Interviewer: The starting design is a 77-residue minibinder against a YhgE/Pip C-terminal domain protein from Methanosarcina.

Target sequence: MVTCIGTAVAGSSADQVQAASLNVTRDGVNYISGQVQIAQTDNGEINQASKNNLKVVYDKDGNIKKVVARLDEEQQVDSWSNNGDNEIDTSSEQGFGISKIENGVNVDLYQLQHAAQTSDGTINQKQSAVVKVKLKENKEVVSVKLKQKQEVKSEQKQVIKYQKQV

Starting design: NRPESIRELYEELIENSGGLSLHELFARFTQEVQAFIREQLANLRGRERRRAASRLMKELSEVMNEVFERYYGAEAQ

The two are predicted to dock like this:
């Protein structure tokens, strides 16, 4: 979790990135991930939350049956003193790769979001990624499921912009 | 020589990784990117800070696309 208290300047902005690399083999699970959240507001509040969780489910014989990784990031940034020009700048991108390796599978992913505005209002950013890997009794990978979702919402007195990416 | 961009940061990590797995490179890259972004924004305010943050996020996006192309596009070469 990264906490960033913004300095009161003109407008507000929110930026967040998360990335993960999950390796699942007959020999085990290797999971490496990171999350970064940065926010700024000229006069208002910043709320940040994140979740990073790995679950490994074993069968009765002690073999890996399922692996689930979940990453979530959410930011809410309020601005109360901007008499600016109603500029809104948002962007989002996400990507993933899945590769079969000799004894298993690699799953790599990233998500990033940027939002900035110069008017009074609220920026909400959410992004999540869930990776599920299932194995057979013979330890072969049966399925890899990946879901990535991004959502950005900007509320202003004059204009409400809403962007969702799934 | 300290990196002056997210691209240089990534290339330096790759050059110095010597046998590190993709997992370990991701972990180090993520940590270094956070520190780099904070340093770049430390003395900026207002519109200048917002514009710098936008530029950094665009650069990061470009680098991440290239990282994924490098590691997942290798079989197409």
């Amino acid at each position: 979790m990264v906490t960033c208290i913004g300095t009161a300047v003109a407008g507000s902005s929110a930026d967040q990135v998360q990335a993960a690399s999950l390796n699942v083999t007959r020999d085990g699970v290797n999971y490496i991930s990171g999350q970064v959240q940065i926010a700024q507001t000229d006069n208002g509040e910043i709320n940040q939350a994140s979740k990073n969780n790995l679950k490994v489910v074993y069968d009765k014989d002690g073999n890996i049956k399922k692996v689930v990784a979940r990453l979530d990031e959410e930011q809410q940034v309020d601005s109360w003193s901007n008499n600016g020009d109603n500029e809104i700048d948002t962007s989002s991108e996400q990507g993933f790769g899945i590769s079969k390796i000799e004894n298993g599978v690699n799953v790599d992913l990233y998500q990033l979001q940027h939002a900035a505005q110069t008017s009074d209002g609220t920026i909400n950013q959410k992004q999540s990624a869930v990776v599920k890997v299932k194995l057979k009794e013979n330890k072969e990978v049966v399925s890899v499921k990946l879901k990535q979702k991004q959502e950005v919402k900007s509320e202003q007195k004059q204009v409400i912009k809403y962007q969702k990416q799934v | 020589n300290r990196p002056e961009s997210i691209r240089e940061l990534y290339e330096e990590l790759i050059e110095n990784s010597g046998g590190l797995s993709l997992h370990e490179l991701f972990a180090r890259f993520t940590q270094e990117v956070q520190a780099f972004i904070r340093e770049q924004l430390a003395n900026l305010r207002g519109r200048e800070r917002r514009r710098a943050a936008s530029r950094l996020m665009k650069e990061l996006s470009e680098v991440m696309n290239e990282v994924f192309e490098r590691y997942y596009g290798a079989e197409a070469q």

How does it sit?

Designer: Its second and third helices lie across the target's strands. Binder H23, F26 and T30 cover the area around target A20, S21 and G34, while M64, F68 and Y72 settle around target F96, D108 and Y110. All structures and outcomes here are computed, not measured.

Interviewer: Does the F68W candidate outperform the starting design in predicted binding?

Designer: No, it underperforms. Binder F68 rests against target F96, D108, L109 and Y110, and with tryptophan no reliable pose emerges. The larger ring may not fit there.

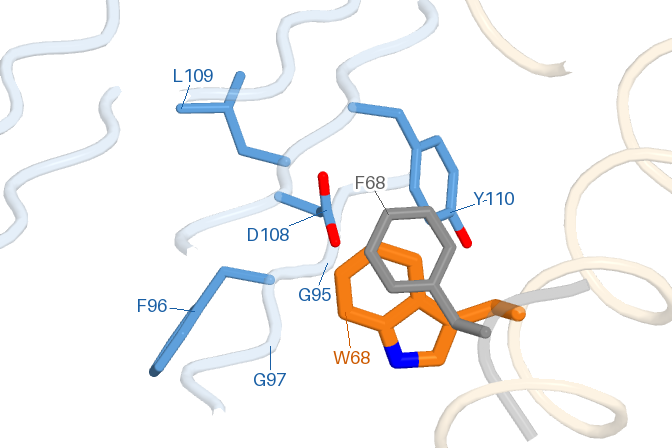
F68W near target F96, D108 and Y110, with the old side chain gray, the new one orange and target residues blue. Only one of the repeated predictions is pictured each time, with dashes for its possible hydrogen bonds; the discussion ignores those that don't recur across predictions.

Interviewer: Can G46L with A53W out-bind the start?

Designer: No, it is predicted to fall far short. Binder G46 only grazes target Q40, and A53 grazes target D15 and H114. The candidate has no dependable placement. Added bulk could crowd either spot.

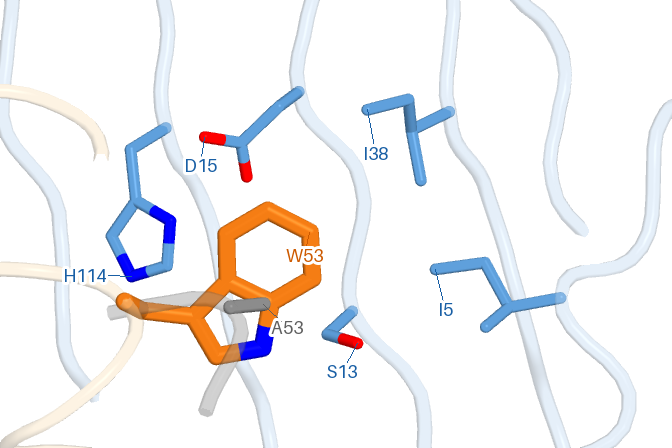
A53W with target D15, I38 and H114.

Interviewer: Is a candidate with H23F, F26T, R49E and Y72L likely to gain or lose affinity?

Designer: Likely to lose a great deal, and its pose is uncertain. It gives up the hydrogen bonds from binder H23 to target S21 and from Y72 to target G97 and D108, but I can't single out one substitution.

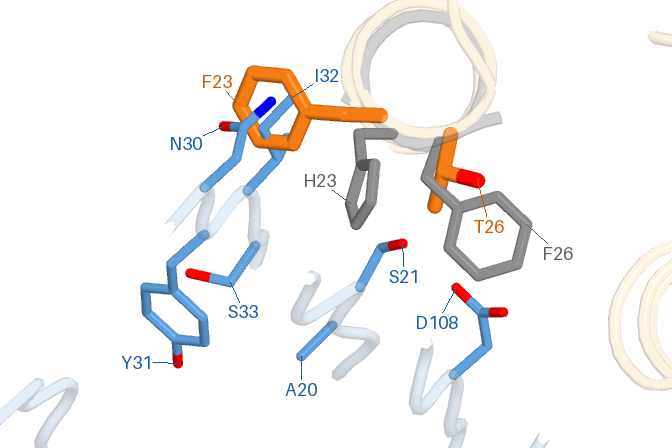
H23F and F26T laid onto the earlier design's pose, near target A20, S21, I32 and D108.

Interviewer: Which way does predicted binding move with R45A, R49E, N65S and F68Y?

Designer: Downward, with no trustworthy pose. Binder R45 has no steady contact to lose, but N65 hydrogen-bonds to target E93 and Y110, which serine may not reach. The charge reversal at 49 or the new hydroxyl at 68 could also matter.

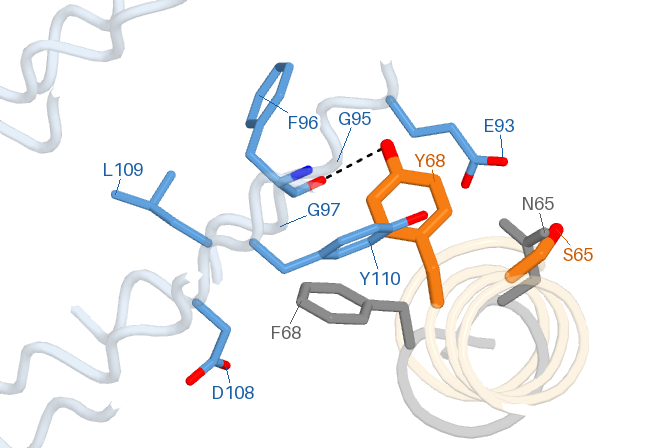
F68Y and N65S with target E93, F96 and Y110.

Interviewer: True or false: L60E would boost affinity.

Designer: False; predicted affinity drops sharply. Binder L60 lies against target V17, and glutamate leaves the placement unresolved. Burying a charge against a hydrophobic side chain is probably costly.

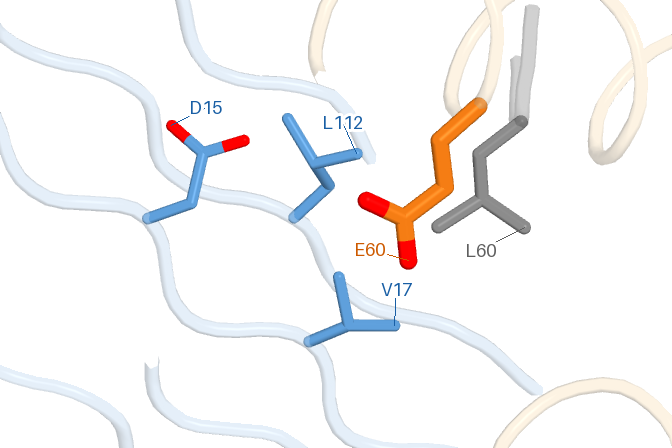
L60E with target D15, V17 and L112.

Interviewer: Would H23N with I37L tighten or loosen the grip?

Designer: Tighten it, by prediction, so this becomes the working design. Binder N23 keeps histidine's hydrogen bond to target S21 and its contact with I32, dropping those with target L22 and N23. Binder L37 meets target I38, as isoleucine does. Neither change clearly explains the gain.

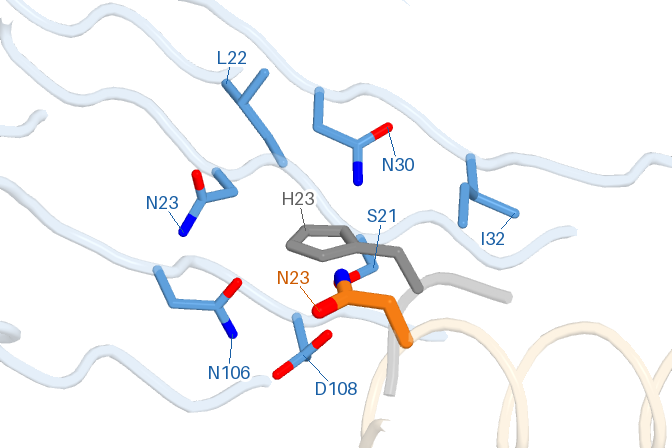
H23N with target S21, N23 and I32.

Interviewer: Does R38V outperform the working design?

Designer: No, they are predicted to perform alike. Binder R38 leans on target I38, which valine only brushes, while binder R49 gains a hydrogen bond to target Q40. The long side chain seems dispensable, though we keep it.

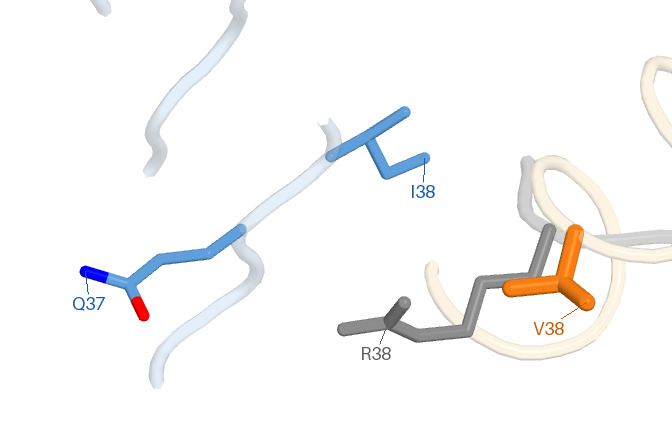
R38V with target Q37 and I38.

Interviewer: Can L22M, R51Y, L60V and F68D together out-bind the working design?

Designer: No, the prediction falls far short, without a credible pose. Binder L22 and R51 make little contact, but valine shortens the side chain resting on target L112. Aspartate replaces the ring at 68 with a negative charge near target D108, a plausible but unisolated cause.

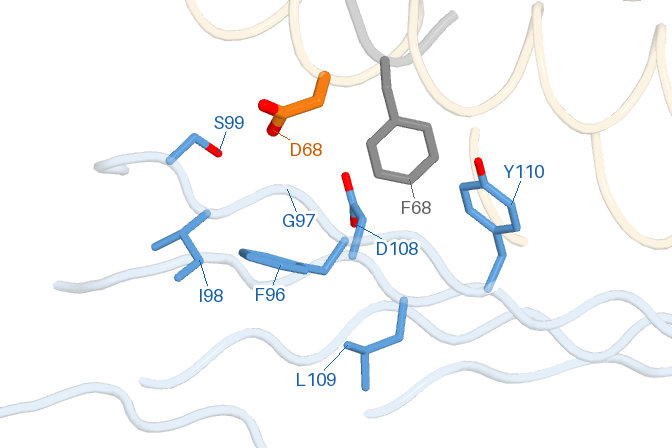
F68D with target F96, D108 and Y110.

Interviewer: Is F26H with R47I likely to gain or lose affinity?

Designer: Likely to lose it. Histidine keeps the contact binder F26 has with target A19. Binder I47 trades a salt bridge with target D85 for contact with V9, and binder R50 loses its salt bridge to target D42. Those lost charge pairs may be responsible.

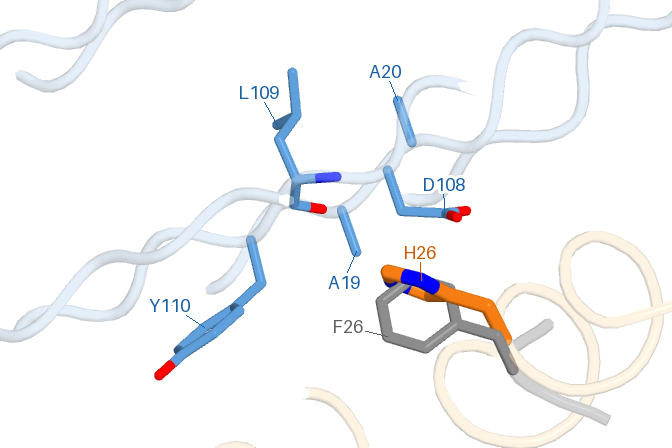
F26H with target A19, A20 and D108.

Interviewer: In which direction does R49Y move binding?

Designer: Upward in the prediction, and it joins the working design. Binder R49 lies against target Q40. Tyrosine also reaches target S13 and A39, hydrogen-bonding to the A39 backbone, and binder Q34 and L44 gain hydrogen bonds to target Q37 and Q40. A better seat along this strand apparently outweighs lost contacts with target D89 and H114.

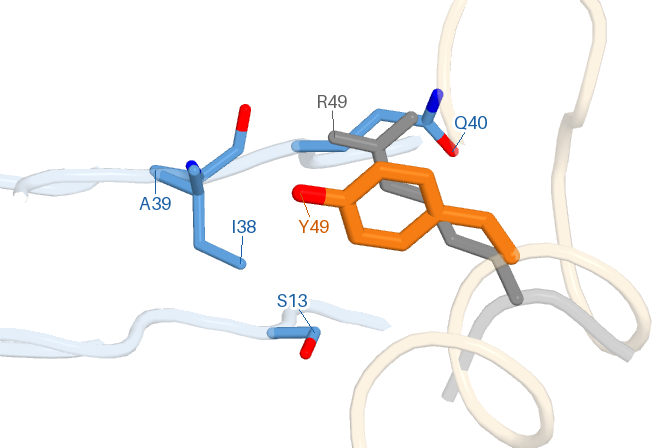
R49Y with target S13, A39 and Q40.

Interviewer: True or false: Y49T with F68W would boost affinity.

Designer: False; expected affinity falls steeply, and the pose becomes doubtful. Threonine probably cannot span target S13, A39 and Q40 as binder Y49 does, and F68W is already unfavorable alone.

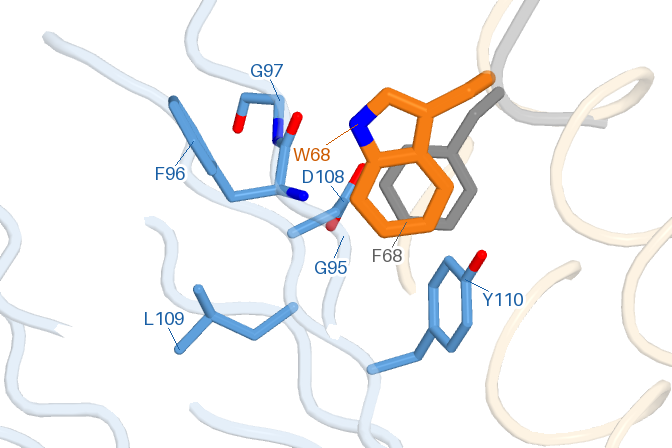
F68W with target F96, D108 and Y110.

Interviewer: Would A27I tighten or loosen the grip?

Designer: Neither, likely. Binder A27 just skims target I32, whereas isoleucine fits against target A19, A20, I32 and S33. But binder V33, Q34 and Y49 lose contacts along target V36 to A39, perhaps cancelling the benefit. Alanine stays.

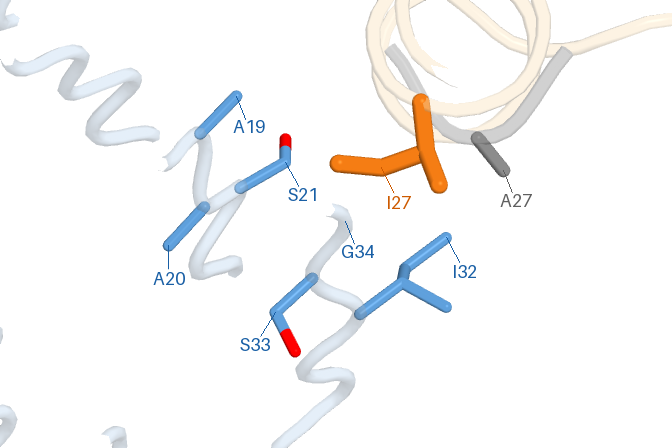
A27I with target A19, A20, I32 and S33.

Interviewer: Does G46K outperform the working design?

Designer: No, their modelled binding is similar, so glycine remains. Either binder residue hydrogen-bonds to target Q40 through its backbone. Lysine adds contact with target A8 and D42, while binder R50 loses touch with target S13.

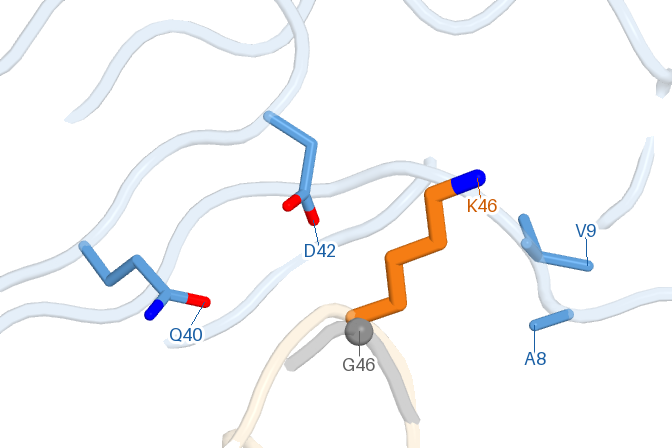
G46K with target A8, Q40 and D42.

Interviewer: Can Q34S out-bind the working design?

Designer: No, it is a predicted tie and isn't carried forward. Serine keeps binder Q34's contact with target V36 but loses its hydrogen bond to the Q37 backbone. Other shifts, including a regained bond from binder S54 to target D89, may compensate.

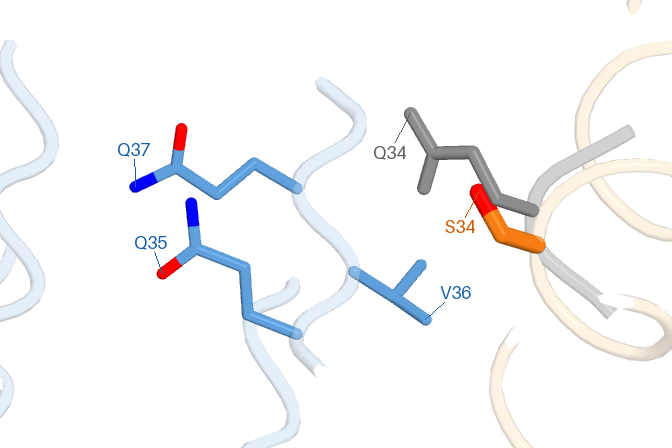
Q34S with target V36 and Q37.

Interviewer: Is affinity likely to rise or fall with N23R, Y49R, F68Q and Y72M?

Designer: Likely to fall a long way, with no convincing pose. The binder loses the rings that cover target A39, F96 and I98, along with Y72's hydrogen bond to target D108. Arginine may also be too long beside target S21. Their separate effects are unknown.

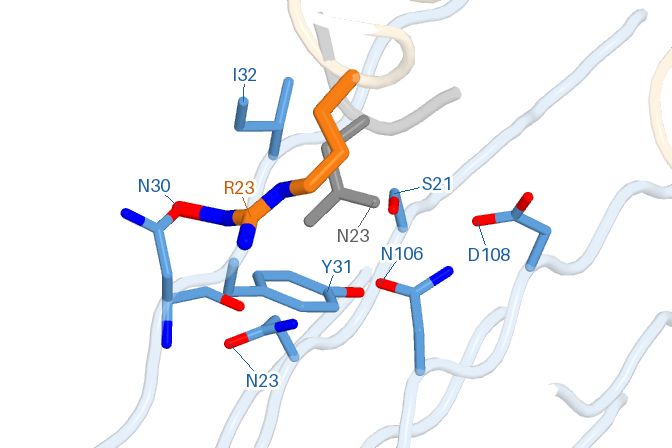
N23R with target S21, I32 and D108.

Interviewer: Which way does binding go with L22Y, T30S, R50Q and M64G?

Designer: Steeply downward, as modelled. Binder positions 22 and 30 still touch target D108 and G34. But glutamine loses R50's salt bridge to target D42 and hydrogen bond to the V9 backbone, and glycine abandons M64's contact with target Y110. Both losses could contribute.

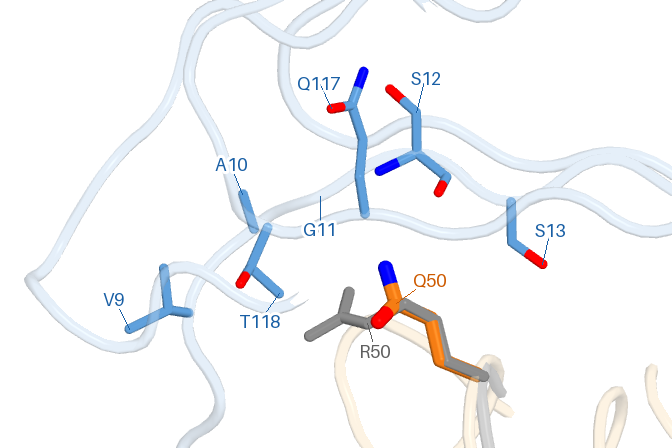
R50Q with target V9, G11 and S13.

Interviewer: True or false: F26L would boost affinity.

Designer: False; predicted affinity stays level, and the working design is unchanged. Binder F26 contacts target A19, A20 and D108, while leucine keeps only D108. The ring appears unnecessary here.

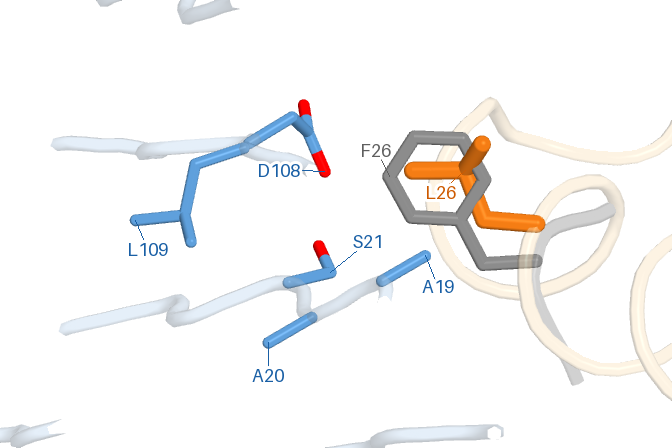
F26L with target A19, A20 and D108.

Interviewer: Would L22N, F26V, T30I and R45K tighten or loosen the grip?

Designer: Tighten it, in the prediction, and all are kept. Binder T30 touches target G34, while isoleucine also reaches V17, A19 and Q35. Binder V26 retains only target D108, N22 lets go of it, and K45 stays peripheral. Binder E24 gains a hydrogen bond to target N30. Isoleucine may fill hydrophobic space beside the smaller valine, but no candidate separates these effects.

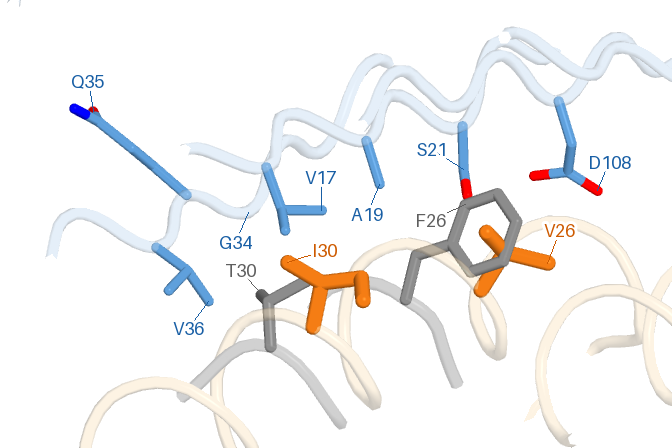
T30I and F26V with target V17, A19, G34 and D108.

Interviewer: Which design comes out best overall?

Designer: That one, carrying L22N, H23N, F26V, T30I, I37L, R45K and R49Y. Its interface is confidently modelled, and its predicted binding is far better than the start's.

Final design: NRPESIRELYEELIENSGGLSNNELVARFIQEVQAFLREQLANLKGREYRRAASRLMKELSEVMNEVFERYYGAEAQ

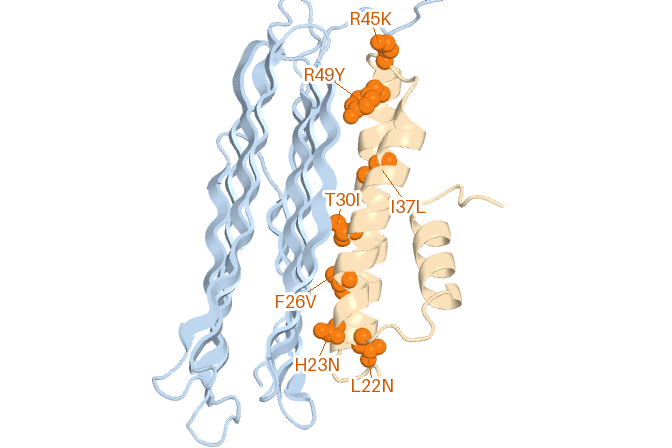
The final complex, with the target pale blue, the binder pale orange and side chains that differ from the start as orange spheres.

Interviewer: What does this target want from a binder?

Designer: The predictions favor hydrophobic cover across its strands: binder F68 by target F96, Y72 hydrogen-bonding to target D108, M64 on target Y110, and L60 near target V17 and L112. They favor tyrosine at binder 49, reaching target A39 and Q40, with R50 paired to target D42. On the second helix, they favor N23 by target S21, I30 over target V17 and A19, and L37 on target I38, although these arrive in combinations.

Binder positions 26, 27, 34, 38 and 46 tolerate some change, and extra contacts alone don't ensure a predicted gain. The clearest things to avoid are glutamate at 60 and tryptophan at 68. Grouped substitutions also argue against stripping away the binder's aromatic anchors or salt bridges.